A protein surface that mixes charged side chains with small hydrophobic patches poses a double problem: a binder must cover the nonpolar atoms while replacing the water it strips from the charges. Such a site lies on the helices and loops of 5-carboxymethyl-2-hydroxymuconate isomerase from Shewanella, approached here by an antibody Fv. All structures and binding effects are model predictions, and experiments might show otherwise.

Target sequence: MPHCVIEYSAPLAELIDIPKLVKETHQGAIDSGLFESKAIKIRAHRCDDFLMGTEPDDNFIHIRLSIMPDRSNEQKTVLLERIYANIVALTSDVNSVTIEILDIDSQHYFKALAPS

Starting Fv: VH: EVQLVQSGAEVKKPGASVKVSCKASGYTFTGHLIHWVRQAPGQGLEWIGYILPSTGVTTYRRKFQGRVTMTADTSTSTVYMELSSLRSEDTAVYYCARLLDGTESGRPLAYWGQGTLVTVSS VL: DVQVTQSPSSLSASVGDRVTITCRSSQSLDQFVNEGSLSWYLHKPGKAPQLLIYEISNRASGVPDRFSGSGSGTDFTLTISSLQPEDFATYYCQQSVLFLITFGQGTKVEIK

Here is the predicted structure of the unmutated complex.
């Protein structure tokens, strides 16, 4: 934990460096100081079918970050700040960039780790 | 009751450093940012930056980048702000401050320390 | 860098007067949902600043209802409906956009 899913509209695959977006989002989570870097799991999903209100040519990026529920509101705000700071240069021309932090149900979270 | 209590006045020479402390009580220390604001004589309020005590993460206004260092000691619920390479224009009252609870936007600073006068003179 | 400009820099007024102070931001606060907003402070020599108004129009706890705030976009106003002897002070607006805090240069309200 944490788990991060990046959803993006398919046209962005040709307009921005998606692997770099993943790396910069990961670095933002590291920069918050809230997590062990090894614990951060991140992936990106291309959305081939999407609508942006009434704007057929608009693109989006939505970042959903699931975390343990023991962080304060100001800690979560710093997390948002650091993620945005790392991605802003890459995403400045994207019509909608949103970041959402979700607390998980920690009593029903299972994790098994291979030895490293 | 939220309280922020700062260290006493300091007199320094140009080129020296100063370290001001801010001891917090009455709330969960690690859950809130501590901001620093100063006011030079005859001047307005000037935001310096903040620290998140739980992680040590800081943000500094560009003007102070490279000269300011903020640290926190969670065992004593104390934040420190160190300003180096002091100049006469750094003479000011320095305040620590904390945001109002539950604010959605605007970062309103509701809780303030009493202020620490730092005088830089040759 | 976002700049915040107050007007006027100083004013003279009498007890009972209506006082209006304006604050202009170089950048619209509407661009960043749940982030951009504006607060007002009162500051007297020898004392810490006091939060008066937050999130444009909300009075902080214990602040008398003669203080009100309004505005949107780039233009914001603090109004004191009937000035009292304890209101002679310097007033600051404070903006936060992109996680940084900026104060206006201040407006000194003096007794006429």
């Amino acid at each position: 934990m944490p788990h991060c899913v990046i959803e993006y509209s398919a046209p962005l695959a040709e307009l921005i460096d998606i692997p770099k977006l993943v790396k910069e989002t990961h670095q933002g989570a590291i920069d918050s100081g809230l997590f062990e870097s090894k614990a951060i799991k991140i992936r990106a999903h291309r959305c081939d079918d999407f609508l942006m209100g009434t704007e057929p040519d608009d693109n989006f990026i939505h970042i959903r970050l699931s975390i343990m529920p023991d962080r304060s509101n100001e800690q979560k705000t710093v997390l948002l700040e650091r993620i945005y700071a790392n991605i802003v240069a890459l995403t400045s021309d994207v019509n909608s960039v949103t970041i959402e932090i979700l607390d998980i149900d920690s009593q029903h979270y299972f994790k098994a780790l291979a030895p490293s | 009751e939220v309280q922020l209590v700062q260290s006493g006045a300091e007199v320094k020479k140009p080129g020296a450093s100063v370290k001001v402390s801010c001891k917090a009580s009455g709330y969960t220390f690690t859950g809130h940012l501590i901001h620093w604001v100063r006011q030079a004589p005859g001047q307005g309020l000037e935001w310096i930056g903040y620290i998140l005590p739980s992680t040590g993460v800081t943000t500094y206004r560009r003007k102070f980048q490279g000269r300011v260092t903020m640290t926190a000691d969670t065992s004593t619920s104390t934040v420190y702000m160190e300003l180096s390479s002091l100049r006469s224009e750094d003479t000011a009252v320095y305040y620590c401050a904390r945001l109002l609870d539950g604010t959605e936007s605007g970062r309103p600073l509701a809780y303030w320390g009493q202020g620490t006068l730092v005088t830089v003179s040759s | 860098d976002v700049q915040v400009t107050q007007s006027p820099s100083s004013l003279s007024a009498s007890v009972g007067d209506r006082v209006t102070i304006t604050c202009r931001s170089s950048q619209s606060l509407d661009q960043f949902v749940n982030e951009g907003s504006l607060s007002w402070y009162l500051h007297k020599p020898g004392k810490a600043p006091q939060l008066l108004i937050y999130e444009i129009s909300n009075r902080a706890s214990g602040v008398p209802d003669r203080f009100s705030g309004s505005g949107s976009g780039t233009d914001f106003t603090l109004t004191i409906s009937s000035l009292q002897p304890e209101d002679f002070a310097t007033y600051y607006c404070q903006q936060s956009v992109l996680f940084l805090i900026t104060f206006g240069q201040g407006t000194k309200v003096e007794i006429k």

Binder residues are marked HC (heavy chain) or LC (light chain) and numbered sequentially along each chain; unmarked residues are the target's. Each design is made from the parent sequence, the best so far.

Design 1 makes LC I101S, at a CDR-L3 position with no steady target contact. Predicted binding is essentially unchanged, and the substitution is dropped. Serine finds no partner either.

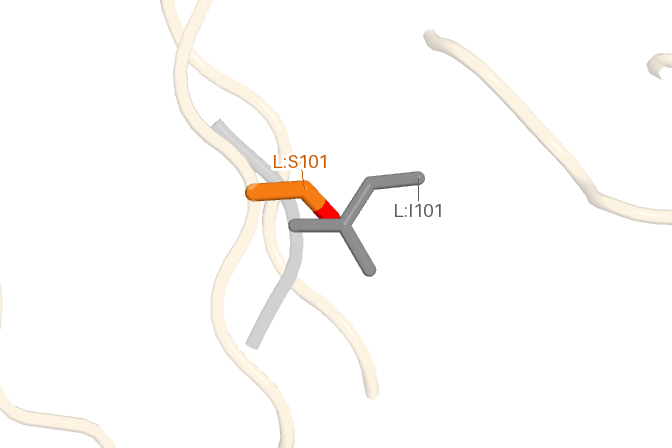
LC I101S, with no target residue near enough to draw; close-ups show old side chains gray, new ones orange and target residues blue. Here and below, any dashes link polar atoms that lie close in one sampled model; the text goes by what most predictions agree on, which may be fewer bonds.

Design 2 combines HC V57Y with LC F32N and LC F99Y. The valine rests against S32, LC F32 grazes Y84, and LC F99 covers E81 and Y84. The result is far inferior by the score. No reliable binding geometry emerges, so the cause cannot be traced.

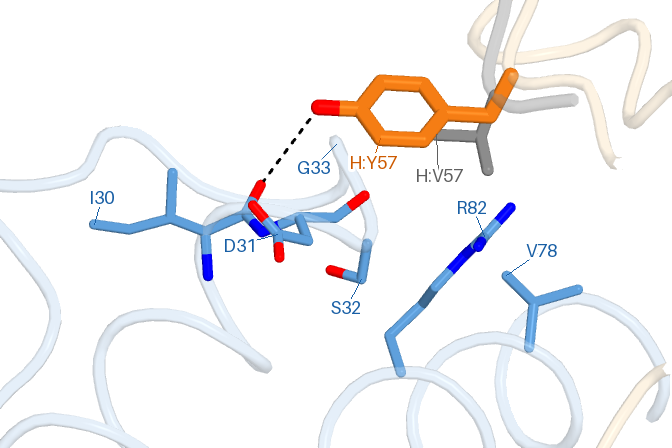
HC V57Y beside target S32, V78 and R82.

Design 3 introduces HC G31I, HC L52G and HC V57W. The original residues respectively hydrogen-bond to S72 through the backbone, lie against Q75 and V78, and touch S32. The set is predicted to impair binding severely. The complex is uncertain, though removing leucine plausibly uncovers V78.

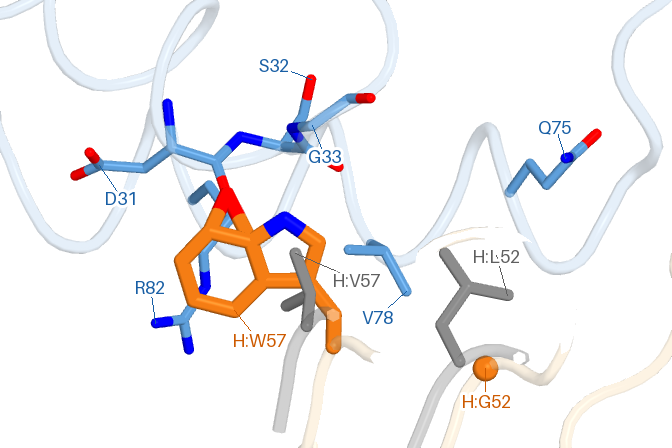
HC V57W and HC L52G with target S32, Q75, V78 and R82.

Design 4 carries HC L52W, HC T59Y, HC L99K and HC R107K. These alter, in order, packing against Q75 and V78, a hydrogen bond to R82, contact with E74 and a salt bridge to E81. By the score it is greatly inferior. Without a dependable structure, crowding by the aromatics remains a conjecture.

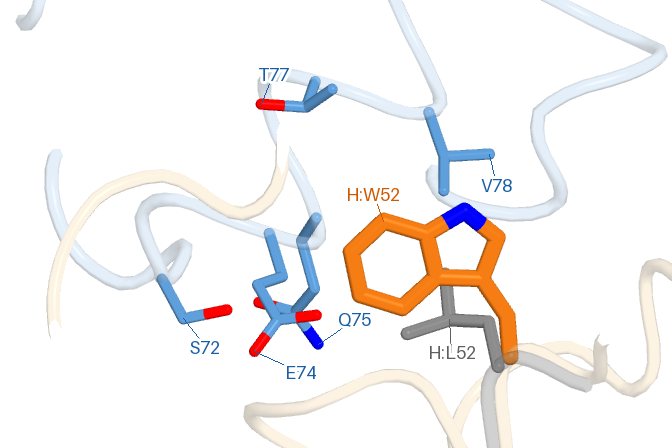
HC L52W, laid onto the parent's pose, near target E74, Q75 and V78.

In design 5, HC L33Y and HC T59V replace partners of E74 and R82, while LC L98M and LC F99Y change residues beside Y84. A large impairment of binding is predicted. The Fv cannot be placed confidently, but valine lacks the hydroxyl that bonds to R82, which may contribute.

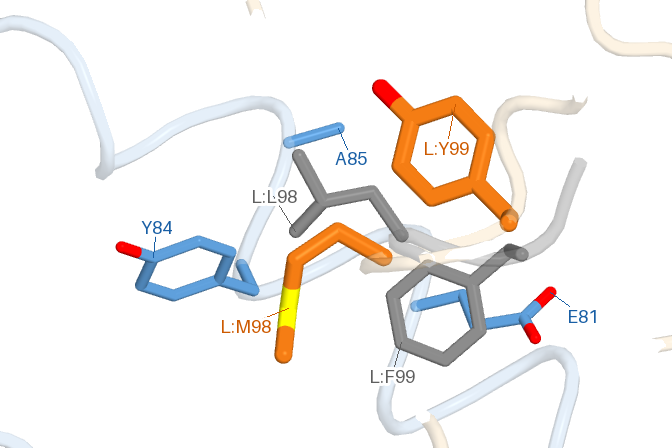
LC F99Y and LC L98M with target E81, Y84 and A85.

Design 6 changes two E74 contacts through HC H32N and HC L33K, and the E81 salt bridge through HC R107T. It is much inferior by the score and has no trustworthy pose. Offering lysine near E74 apparently cannot make up for disturbing the partners of both glutamates.

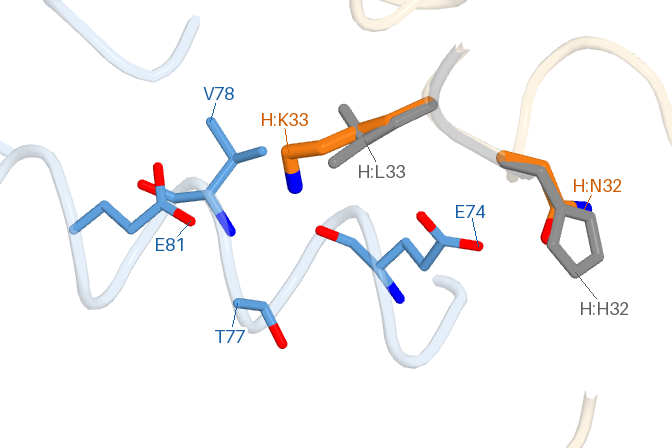
HC L33K and HC H32N, laid onto the parent's pose, near target E74, T77 and V78.

Design 7 places HC G31L beside S72, and HC Y50N and LC F99R where aromatic rings meet E81. Together they are predicted to impair binding sharply. The new contacts are unresolved; losing both rings and the tyrosine's hydrogen bond to E81 is a possible cause.

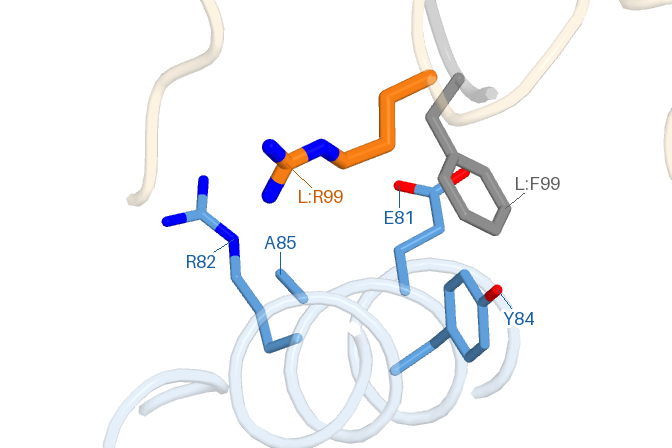
LC F99R near target E81, R82 and Y84.

Design 8 makes HC G31D alone, at the CDR-H1 glycine whose backbone bonds to S72. This is predicted to improve binding, and the design becomes the parent sequence. Aspartate keeps that bond and also rests against S72, while HC T59 gains a hydrogen bond to E81. A short polar side chain probably adds contact while remaining comfortable in water.

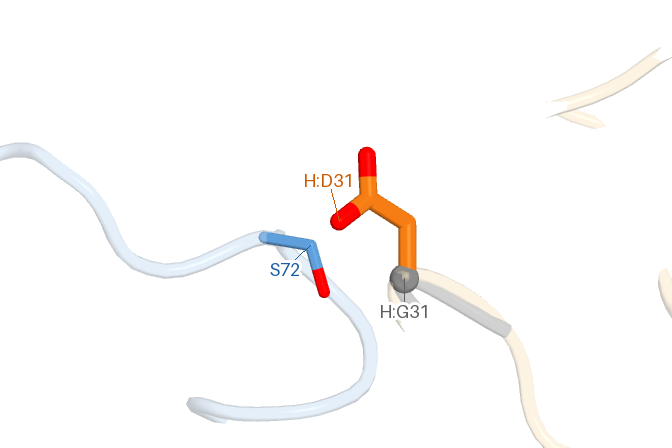
HC G31D with target S72.

Design 9 joins HC L33T, HC S54E and HC E104R. The leucine meets E74 through packing and a backbone hydrogen bond, the serine bonds to Q75, and the glutamate has no steady partner. Superior by the score, this becomes the parent sequence. HC T33 retains the backbone bond and adds a side-chain hydrogen bond to E74, and HC E54 lies along Q75 and forms a salt bridge with R71. HC R104 makes no lasting contact. Elsewhere, the bridge from HC R107 to E81 is regained and LC F99 reaches L80. Pairing hydroxyl with carboxylate, and acid with base, likely helps, although no substitution is isolated.

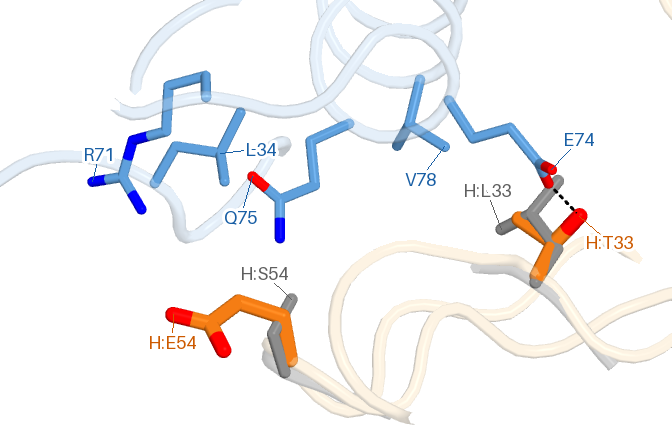
HC L33T and HC S54E with target R71, E74 and Q75.

Design 10 makes LC A60L in CDR-L2, away from the interface. It is about level by the score and is not kept. The larger side chain still does not reach the target.

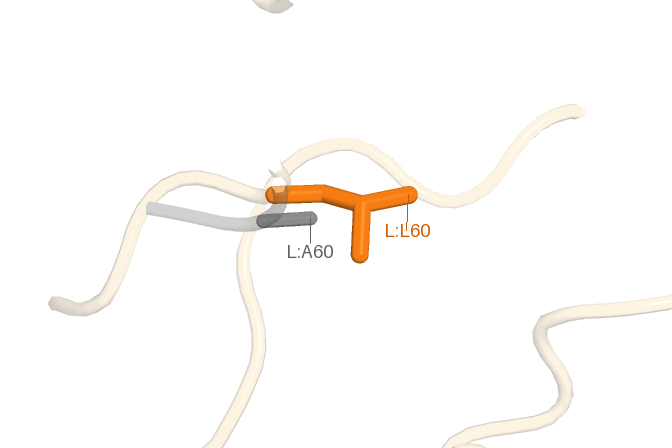
LC A60L, with no target residue close enough to draw.

Design 11 adds a charge through LC N58K, another CDR-L2 position without a target partner. Predicted binding hardly moves, and the parent sequence stands. Lysine stays out of contact, and a new hydrogen bond from HC T55 to the S32 backbone brings no evident benefit.

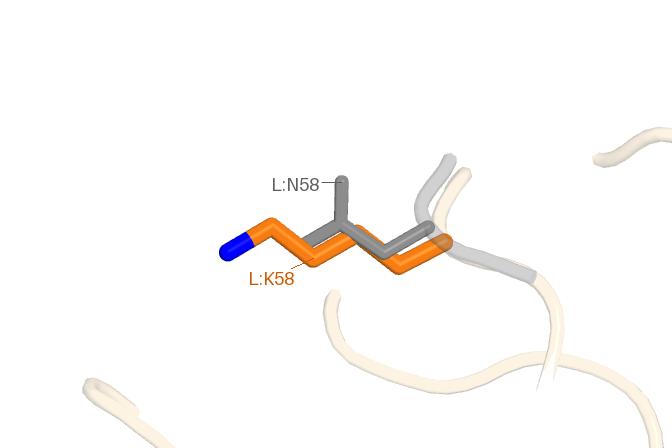
LC N58K, with no target residue within drawing range.

Design 12 comprises HC D31L, HC Y50N and LC F99W. The aspartate contacts S72, the tyrosine covers V78 and bonds to E81, and the phenylalanine spans T77, L80, E81 and Y84. Binding is predicted to be heavily impaired, with no credible pose. The resemblance to design 7 suggests that these positions are demanding, without showing which matters most.

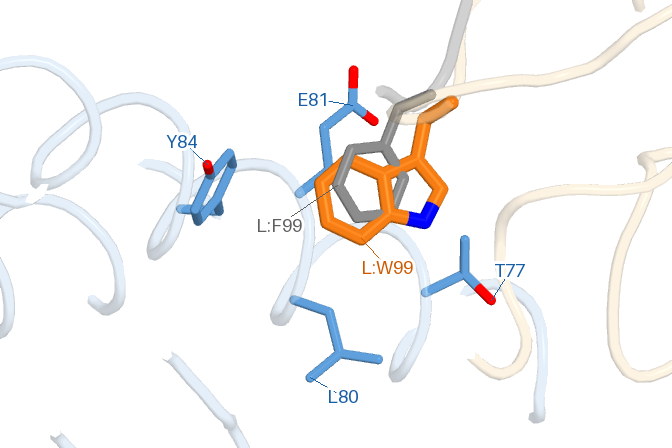
LC F99W among target T77, L80, E81 and Y84.

Design 13 makes HC T33W, HC V57Y, HC T58E and HC T59Y. The first threonine bonds to E74, the valine touches S32 and R82, and the other threonines bond to R82, with HC T59 also reaching E81. The score marks it as far inferior. Its geometry is unsettled, but large rings may not fit where compact residues sit.

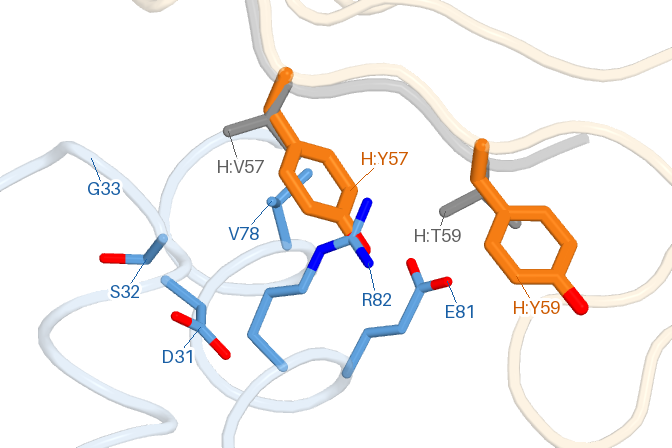
HC V57Y and HC T59Y, laid onto the parent's pose, near target S32, E81 and R82.

Design 14 has HC L52Y at the contact with Q75 and V78, HC T55V against G33 and L34, and HC L99V against E74. It is predicted to impair binding greatly. Tyrosine retains only V78, HC V55 only G33, and HC V99 scarcely reaches E74. Although HC R107 gains a salt bridge to E74, hydrogen bonds from HC T30 to Q75 and HC H32 to E74 disappear, as does HC D31 packing against S72. The reshaped side chains seem to unseat CDR-H1.

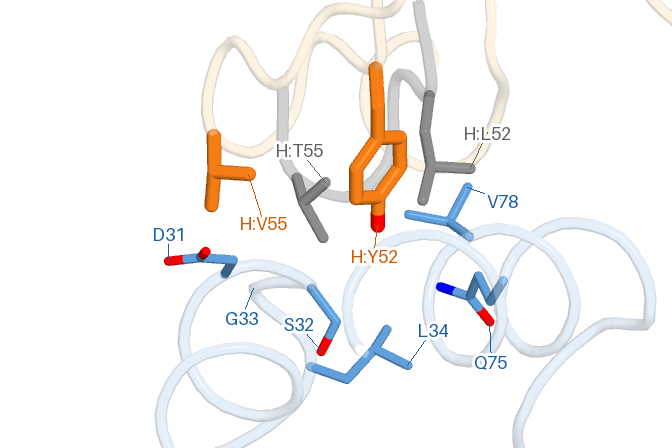
HC L52Y and HC T55V with target G33, L34, Q75 and V78.

Design 15 groups HC T55V and HC P108V with LC A60L and LC L98M. The threonine touches G33 and L34, the leucine touches Y84, and the other two lack steady contacts. The combination is predicted to improve binding and becomes the parent sequence. HC V55 meets G33 and methionine stays against Y84, while HC V57 loses its packing against S32 and HC T59 its bond to E81. These contacts do not explain the gain.

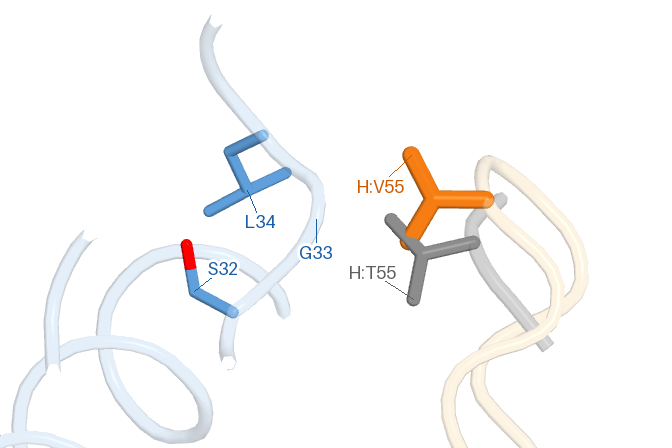
HC T55V beside target S32, G33 and L34.

Design 16 applies HC Y50V, HC E54H, HC V57Y and HC T58W across CDR-H2. The tyrosine engages V78 and E81, the glutamate pairs with R71, the valine brushes S32 and nearby residues, and the threonine backbone bonds to R82. It is inferior by a wide margin in the score. HC V50 and HC H54 lose steady contact; HC W58 keeps the backbone bond, and HC Y57 meets V78 and R82 and bonds to E81. That new ring apparently cannot compensate, especially as HC R107 releases E81 and LC F99 leaves L80 and Y84.

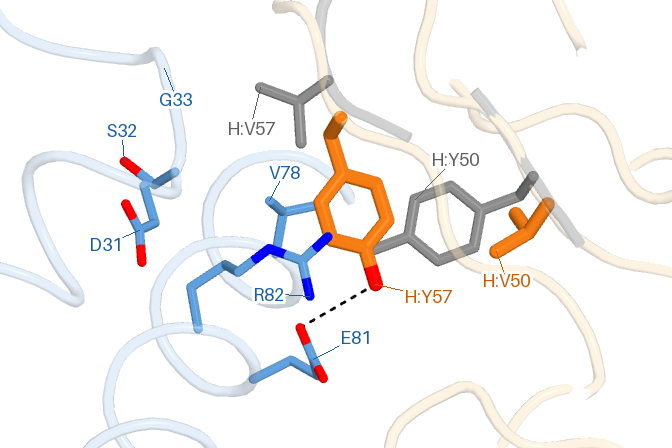
HC V57Y and HC Y50V with target V78, E81 and R82.

Design 17 makes HC L52T at the contact with Q75 and V78, HC V55H beside G33, and HC T59R and HC R107Y at the partners of R82 and E81. The set is predicted to impair binding strongly. Histidine bonds to the G33 backbone, HC R59 forms a salt bridge with E81, and tyrosine touches T77 and bonds to E81. However, HC T52 retains only V78, HC T30 releases Q75, and HC E54 trades its R71 bridge for a hydrogen bond to Q75. The new interactions seem worth less than those displaced.

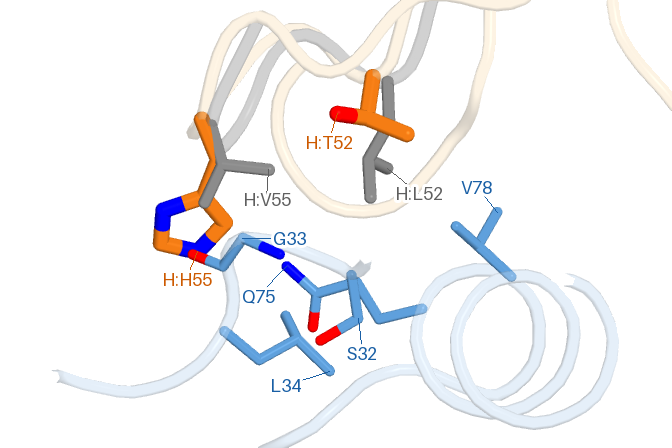
HC V55H and HC L52T with target G33, Q75 and V78.

Design 15 is the best overall, far superior to the start by the score and with a confidently predicted interface. It carries G31D, L33T, S54E, T55V, E104R and P108V in HC, and A60L and L98M in LC.

Final Fv: VH: EVQLVQSGAEVKKPGASVKVSCKASGYTFTDHTIHWVRQAPGQGLEWIGYILPEVGVTTYRRKFQGRVTMTADTSTSTVYMELSSLRSEDTAVYYCARLLDGTRSGRVLAYWGQGTLVTVSS VL: DVQVTQSPSSLSASVGDRVTITCRSSQSLDQFVNEGSLSWYLHKPGKAPQLLIYEISNRLSGVPDRFSGSGSGTDFTLTISSLQPEDFATYYCQQSVMFLITFGQGTKVEIK

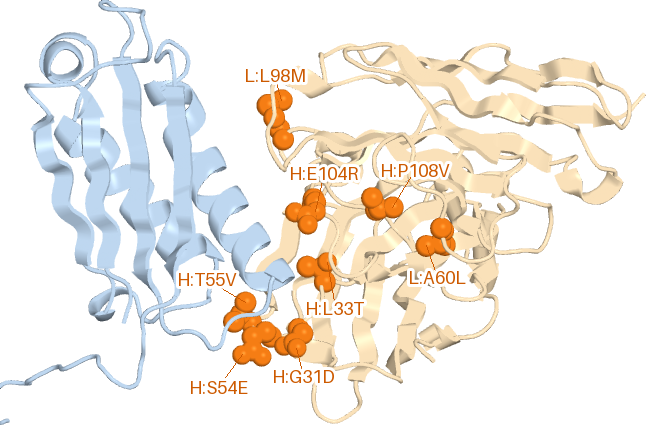
The final complex, with the target pale blue, the binder pale orange and side chains that differ from the start as orange spheres.

The predictions favor compact polar residues in CDR-H1: HC D31 against S72, and HC H32 and HC T33 bonding to E74, with the HC T30 backbone holding Q75. They favor opposite charges at HC E54 for R71 and HC R107 for E81, and hydrogen bonds to R82 from HC T59 and the HC T58 backbone. Packing comes from the rings of HC Y50 over V78 and E81 and LC F99 over T77, L80, E81 and Y84, supported by medium-sized nonpolar residues at HC L52, HC V55, HC L99 and LC M98. Only HC G31D shows a predicted benefit in isolation.

The predictions disfavor combinations that put aromatics at HC positions 33, 52, 57 or 59, or that replace HC Y50, HC L52, HC R107 or LC F99, although none of these changes is tested alone. Single substitutions away from the interface do little, and new contacts are a poor bargain when they displace the existing network around R71, E74, Q75 and E81.